# A nanobody against a Colletotrichum ToxB-like protein

## The starting complex

The starting design was a nanobody (VHH) that lay across several strands of its target, a ToxB-like N-terminal ascomycota domain-containing protein from the Colletotrichum gloeosporioides species complex. Every structure and every effect on binding described here was predicted by computation, and none was measured. Residues are numbered sequentially along each chain, not by an antibody numbering scheme.

Target sequence: MRATLLVILTTCFAGVTIAQQTACQIELLNINQEVVDSVCIPCDSTRAMRDATAPHGAVNYQVHVDSNCGVGLDRGNLVNGATFRSAGPCTP

Starting nanobody: QVQLVESGGGLVRTGGSLRLSCAASGSLSSIDSRKWYRQAPGLQREWIATISSSGSVFYASSVEGRFTGSRENEETVYLYLNNLEPEDTAVYYCEVEDIETGEFYWGQGTQVTVSS

Computed backbone of the complex, before any changes:
Amino acid sequence: MRATLLVILTTCFAGVTIAQQTACQIELLNINQEVVDSVCIPCDSTRAMRDATAPHGAVNYQVHVDSNCGVGLDRGNLVNGATFRSAGPCTP
Amino acid sequence: QVQLVESGGGLVRTGGSLRLSCAASGSLSSIDSRKWYRQAPGLQREWIATISSSGSVFYASSVEGRFTGSRENEETVYLYLNNLEPEDTAVYYCEVEDIETGEFYWGQGTQVTVSS
């Protein structure tokens, strides 16, 4: 047990129960490197993220995350110098 | 269809505190995170915090340490505003996405005014 014997913790992951990482915290940054949105996105799922700082009105992205916190867009491309950054796992 | 109502805004002095509430109603089965934004006159709308369905909270750097988000249940979240400054004066909005339809919903906002 210590299941978690941690793992939690850890596992070749950690752990991990079978708990693989189930969700990834994604940050959206504008050209000035300010975080303008942050969402916990379950692996293999898509969630909207929004850059409300865009110069001609808010820009919405449909952001998909794979099991390694790899980030992609379901459609379109990043604009206005925006970027994504994974901030690691997030717990439901 | 989801309806959101923000409340709890008001006039406070610098250094004061407020608790904002966001209550959701309607069809909540496809709602996930709840977000807080604010917009001061003449400025762009600013993301402040995301409150996940589990209750974890992520903050913009401009408010981290002063604001605290929490989730009461699927319907209601709060934003505690502490150590308020005149620059925090804005209309505060709550937002959700319906993850099945991609529709966004917002409330009408609640005004926070911080006097010096």
């Amino acid at each position: 047990m210590r299941a978690t014997l941690l793992v939690i913790l850890t596992t070749c992951f950690a752990g991990v129960t079978i708990a693989q990482q189930t969700a990834c915290q994604i940050e959206l940054l504008n050209i000035n490197q300010e975080v303008v949105d942050s969402v916990c996105i379950p692996c293999d799922s898509t969630r909207a993220m929004r850059d409300a700082t865009a110069p001609h009105g808010a820009v919405n992205y449909q952001v998909h995350v794979d099991s390694n916190c790899g980030v992609g867009l379901d459609r379109g491309n990043l604009v206005n110098g925006a970027t994504f950054r994974s901030a690691g796992p997030c717990t439901p | 269809q989801v309806q959101l109502v923000e409340s709890g805004g008001g006039l406070v002095r610098t250094g004061g505190s407020l608790r904002l509430s966001c209550a959701a109603s309607g069809s909540l089965s496809s709602i996930d995170s709840r977000k807080w934004y604010r917009q001061a006159p003449g400025l762009q709308r600013e993301w402040i915090a995301t409150i996940s369905s589990s209750g974890s909270v992520f903050y913009a750097s401009s408010v981290e340490g002063r604001f605290t988000g929490s989730r009461e249940n699927e319907e209601t979240v709060y934003l505690y505003l502490n150590n308020l400054e005149p620059e925090d004066t804005a209309v505060y909005y709550c937002e959700v996405e319906d993850i099945e339809t991609g529709e966004f919903y917002w409330g009408q906002g609640t005004q926070v005014t911080v006097s010096s």

In CDR1, the binder's D32 formed a salt bridge with target R47, and its K35 formed one with target D37. In CDR2, T50 hydrogen-bonded to the backbone of target S38, S54 and S56 did so to the backbone of target T91, and F58 rested against target Q25. In CDR3, E95 paired with target R50, E97 hydrogen-bonded to the backbone of target A48, I99 lay against target R47, and F104 covered target A48 and N60.

The framework also took part. Its W47 lay along the target strand from V35 to S38, its W106 met target R50, and its Q44 reached the backbone of the target loop at T53 and A54.

Each new design carried one mutation in the binder and was compared with the current lead, the best design up to that point.

## CDR1 and CDR3 against the target's strands

In silico, K35Q lowered affinity for the target sharply. The CDR1 lysine had lain against target D37 and formed a salt bridge with it, whereas the mutant could not be placed on the target reliably. Glutamine can hydrogen-bond but has no charge to offer an aspartate, so the charge pairing was probably important. K35 was retained.

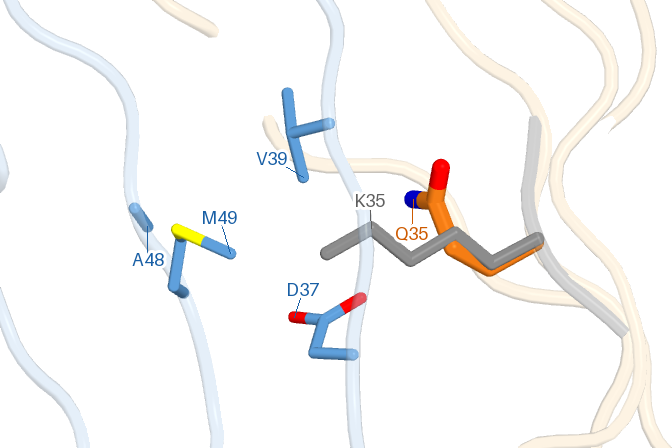
K35Q overlaid on the earlier pose near target D37, V39, A48 and M49, with the old side chain gray, the new one orange and target residues blue. These views use one predicted model apiece and draw its polar contacts as dashes; a bond that most other predictions lack is treated as absent in the text.

The predicted binding outcome for I99D, compared with the starting design, was a large loss. The CDR3 isoleucine had leaned on target R47, and with aspartate no dependable binding mode emerged. An acid beside an arginine may look attractive, but arginine also has a hydrocarbon stem, and that may be what the isoleucine was using. The mutation was discarded.

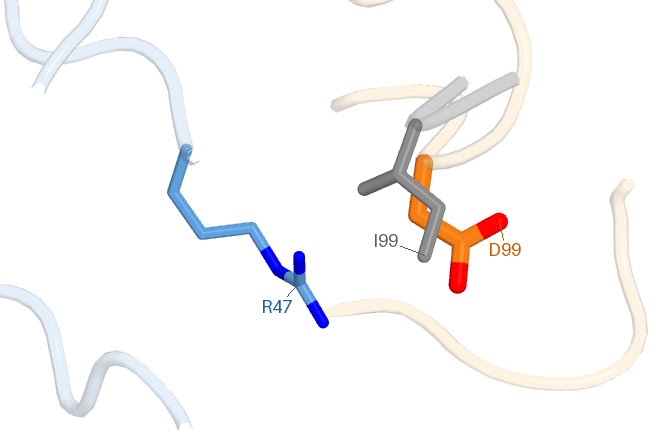
I99D overlaid on the earlier pose beside target R47.

Swapped into the current lead, F104H severely impaired modelled binding. The phenylalanine in CDR3 had covered target A48 and N60, while the histidine variant's position on the target was uncertain. Histidine keeps a flat ring but adds polar nitrogens, which may have been poorly accommodated beside the alanine's methyl group. This mutation was also dropped.

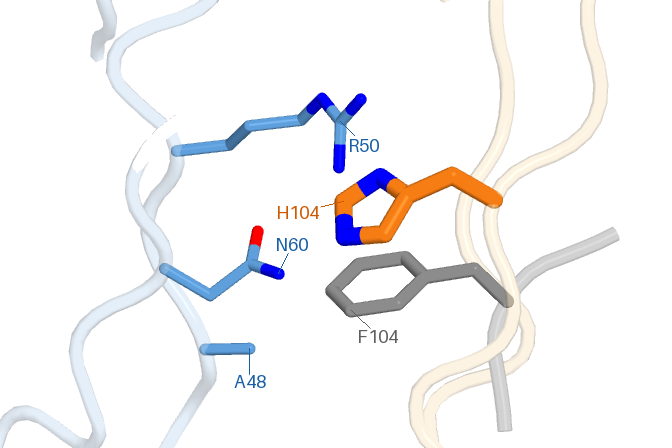
F104H shown with target A48, R50 and N60.

Adding F104L to the binder was predicted to make binding tighter. Leucine only grazed target A48 and N60, which phenylalanine had covered, and the salt bridge from binder E95 to target R50 disappeared. Elsewhere, the backbone of binder S54 gained a hydrogen bond to that of target P92, and binder E97 came to rest against target R47. A smaller side chain that was still nonpolar may have let the nanobody settle differently. This design became the current lead.

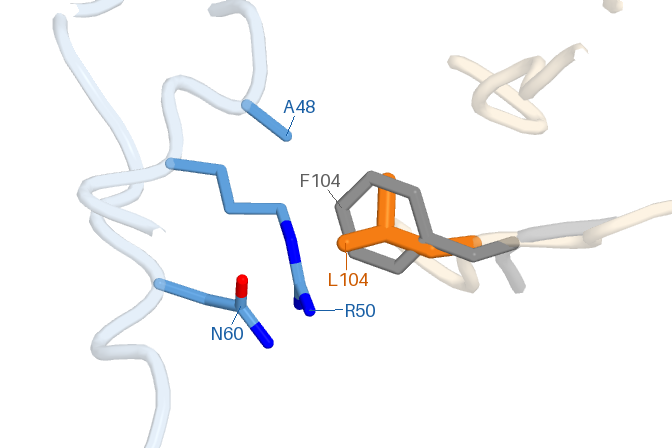
F104L shown with target A48, R50 and N60.

The binder was next altered by E97W, and its predicted grip on the target tightened. The CDR3 glutamate had touched target R47 and A48 and hydrogen-bonded to the A48 backbone. Tryptophan kept only the contact with A48, so the contacts alone did not explain the gain. Plausibly, a broad ring covered the small alanine well and avoided the cost of stripping water from a carboxylate. W97 was carried forward with L104.

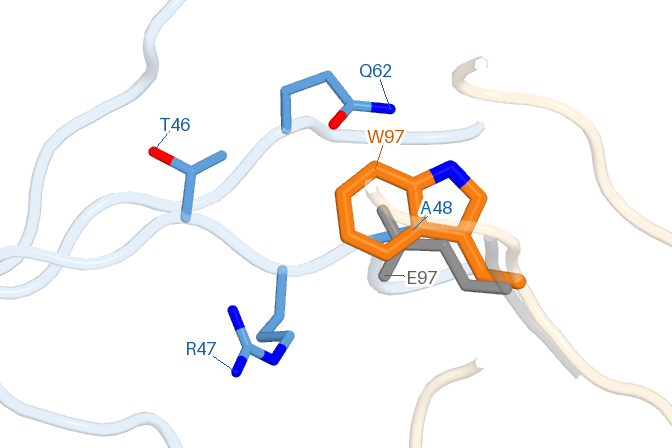
E97W shown with target T46, R47, A48 and Q62.

## The contacts at target Q25 and R47

In silico, F58Y left affinity essentially unchanged. In the current lead, this CDR2 phenylalanine touched target Q25 and S38. Tyrosine stayed against Q25 and added a hydrogen bond to it but lost the contact with S38, while binder W97 picked up a contact with target R50. A hydrogen bond to a glutamine may simply replace bonds that both partners made with water. The lead kept F58.

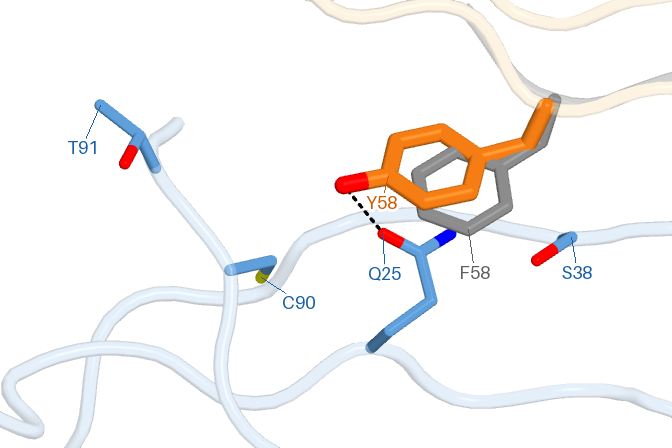
F58Y shown with target Q25, S38, C90 and T91.

For I99Q, the computed binding outcome against the current lead was a heavy loss. The isoleucine had again been resting on target R47, and the glutamine variant had no trustworthy placement. Because a neutral amide fared as poorly as the acid had, negative charge alone was unlikely to be the problem. Both results suggested a need for nonpolar surface against the arginine, and I99 stayed.

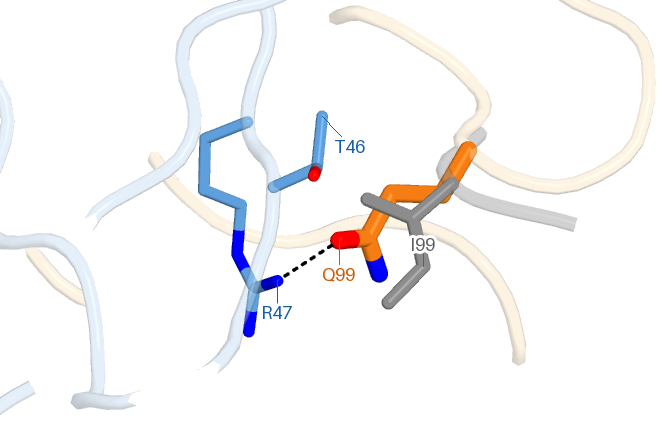
I99Q shown with target T46 and R47.

## CDR2 at the target's C terminus

Introduced into the current lead, S54D greatly impaired predicted binding. The serine had sat against target T91 and hydrogen-bonded to the backbone of T91 and P92, and its own backbone made a further bond to P92. With aspartate, the complex could not be modelled with confidence. Serine's hydroxyl can donate a hydrogen bond, whereas a carboxylate cannot and could be repelled by the oxygens at the end of the target chain. S54 was kept.

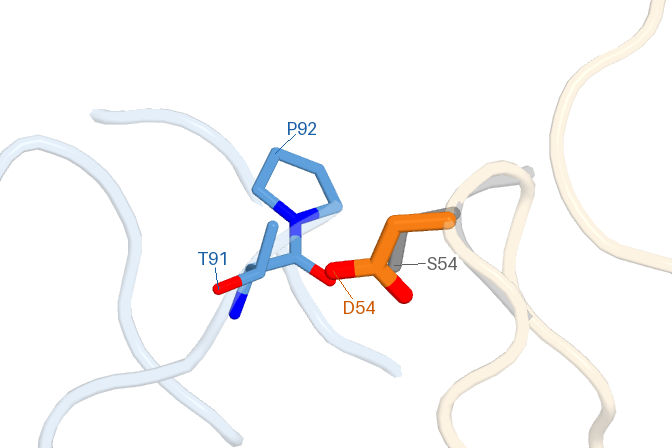
S54D overlaid on the earlier pose beside target T91 and P92.

Adding S52P was expected to make binding much weaker. This CDR2 serine had nestled against target P92, and the proline variant found no convincing pose. Proline removes both the hydroxyl and the backbone NH and restricts the chain, so it may have distorted the loop that presents S54. The mutation was not adopted.

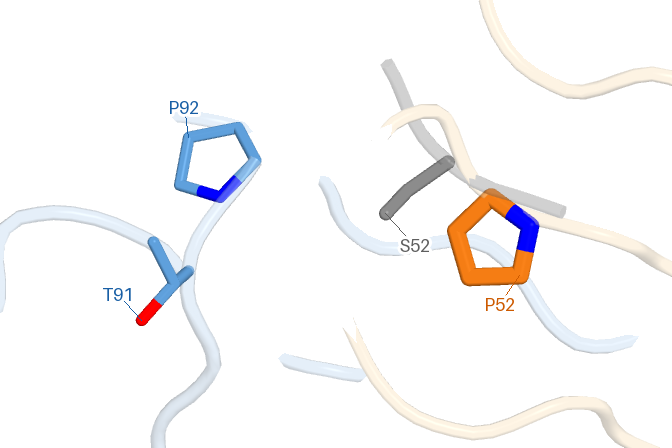
S52P shown with target T91 and P92.

The binder was then altered by S54A, which greatly loosened its modelled hold. Alanine preserved the backbone-to-backbone hydrogen bond with target P92 but lost the serine's other bonds to T91 and P92, along with its close fit against T91. The salt bridge from binder E95 to target R50 returned without rescuing the design. Since alanine is serine without the hydroxyl, the comparison pointed to that group as an anchor. The lead was unchanged.

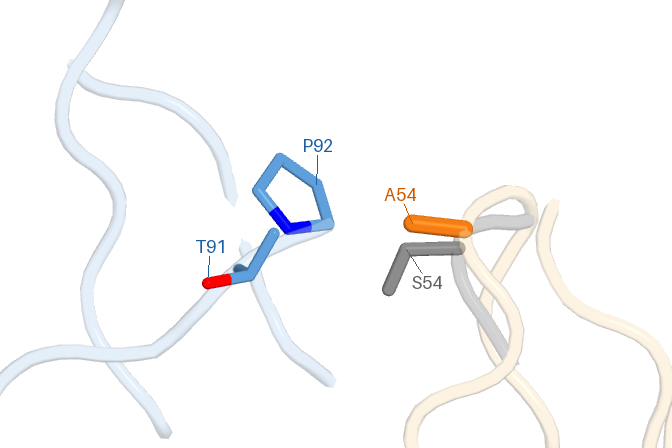
S54A shown with target T91 and P92.

In silico, S52L reduced affinity steeply. The serine's contact with target P92 gave way to a complex whose arrangement was uncertain. Leucine might seem a good partner for a proline ring, but the site may have had too little room, or the loop may have depended on the serine hydroxyl. S52 remained.

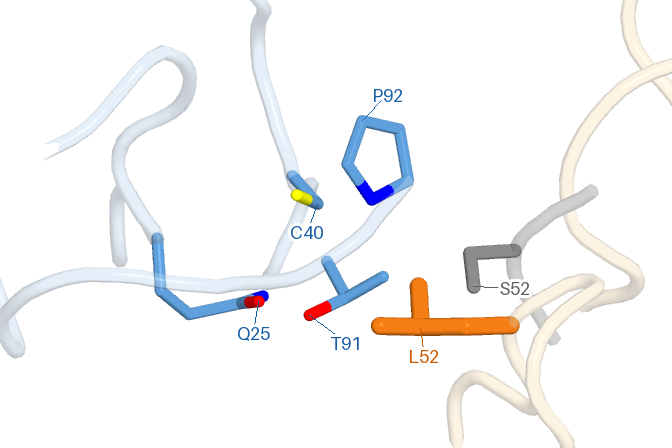
S52L shown with target Q25, C40, T91 and P92.

## The R47 to R50 strand and the CDR2 face

The predicted outcome for L104N, relative to the current lead, was a large loss of binding. The leucine by then made only a glancing contact with target R50, yet the asparagine variant could not be positioned reliably. The two side chains are similar in size and differ mainly in polarity. Together with the histidine result, this suggested that position 104 needed to be nonpolar, perhaps partly to support CDR3 itself. L104 was retained.

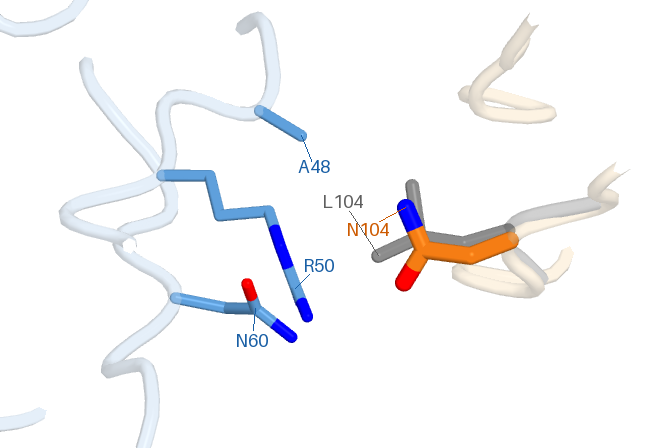
L104N overlaid on the earlier pose near target A48, R50 and N60.

Swapped into the lead, D32M strongly impaired computed binding. The CDR1 aspartate had formed a salt bridge with target R47, and no credible pose was obtained with methionine, which cannot pair with a charge. The arginine thus seemed to need both an acid at binder position 32 and a nonpolar neighbor at 99. D32 stayed.

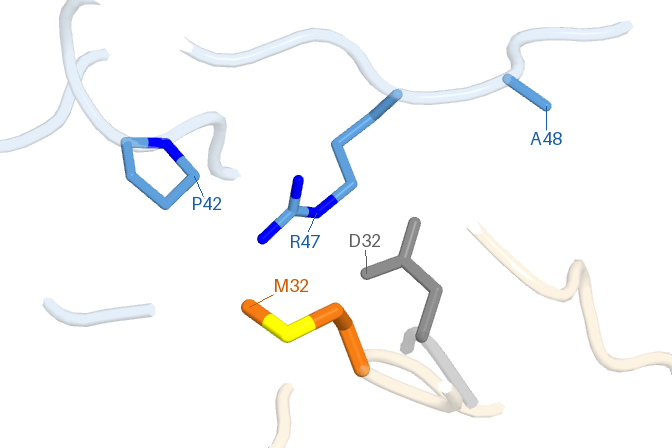
D32M overlaid on the earlier pose near target P42, R47 and A48.

Adding S52W was predicted to weaken binding greatly. Where serine had fitted against target P92, tryptophan left the binding mode unresolved. Proline, leucine and tryptophan are all larger than serine and all lack its hydroxyl, so crowding and the loss of that group remained equally possible explanations. The lead kept its serine.

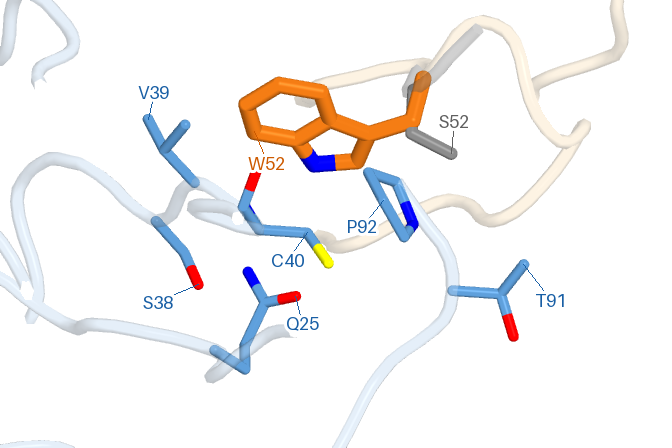
S52W shown with target Q25, S38, V39, C40, T91 and P92.

With W97N, the binder's predicted grip loosened. Tryptophan had lain against target A48, and asparagine kept that contact while adding a hydrogen bond to the A48 backbone, as the original glutamate had done. Both polar residues made this bond and both fared worse than tryptophan, which suggested that broad coverage was worth more here. W97 was kept.

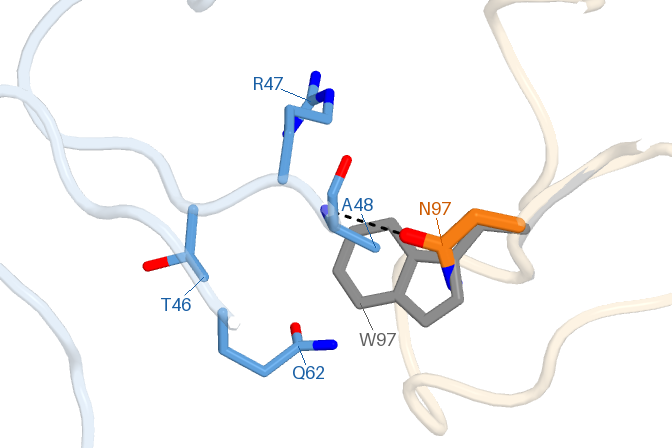
W97N shown with target T46, R47, A48 and Q62.

In silico, F58K raised affinity for the target. Lysine touched target Q25 and S38, just as phenylalanine had, and formed no new salt bridge, so the contacts did not account for the improvement. Its flexible stem and charged tip may have suited this polar patch better than either aromatic ring. The design became the current lead, carrying K58, W97 and L104.

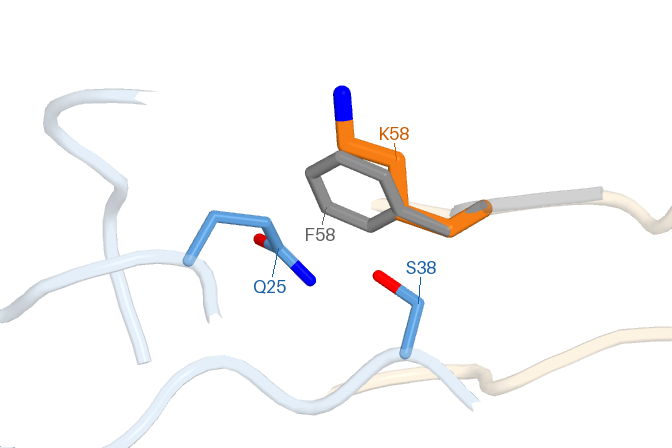
F58K shown with target Q25 and S38.

The computed binding outcome for W97E, measured against that lead, was a major loss. The tryptophan now spanned target A48 and N60, and restoring the original glutamate left the nanobody without a reliable placement. The direction agreed with the earlier preference for tryptophan. Glutamate had supported a bound pose alongside F58, however, so the size of the penalty may have depended on the surrounding sequence. W97 was retained.

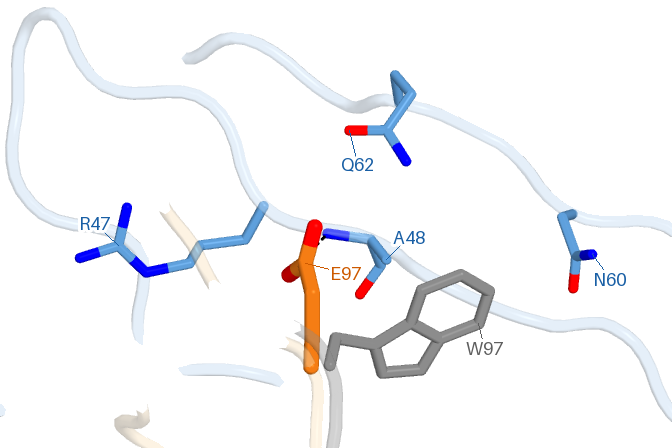
W97E shown with target R47, A48, N60 and Q62.

## The resulting complex

The best design overall combined F104L, E97W and F58K. It was predicted to bind far better than the starting nanobody, and its interface was modelled with confidence.

Final nanobody: QVQLVESGGGLVRTGGSLRLSCAASGSLSSIDSRKWYRQAPGLQREWIATISSSGSVKYASSVEGRFTGSRENEETVYLYLNNLEPEDTAVYYCEVWDIETGELYWGQGTQVTVSS

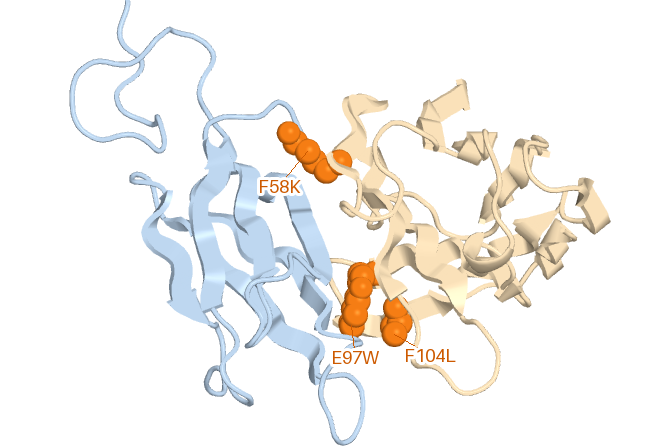
The whole final complex, with the target pale blue, the binder pale orange and the side chains that differ from the start as orange spheres.

## What this target wants from a binder

The predictions favored complementary charges in CDR1, with binder D32 facing target R47 and binder K35 facing target D37. In CDR2 they favored small serines, with S52 against target P92 and the S54 hydroxyl bonded to the target's terminal backbone. At binder position 58, beside target Q25 and S38, lysine was preferred to phenylalanine, and tyrosine brought no advantage.

In CDR3 they favored nonpolar side chains: tryptophan at 97 over target A48 and N60, isoleucine at 99 against target R47, and leucine at 104 despite its scant direct contact. Binder Q44, W47, T50 and W106 also stayed in the interface, but they were never varied, so their requirements remained untested.

The predictions argued against neutralizing either CDR1 charge, replacing either of these serines, or putting polar residues at 97, 99 or 104. They also gave little reason to pursue an extra hydrogen bond or salt bridge for its own sake, since designs that gained one could fare the same or worse, and designs that lost one could improve.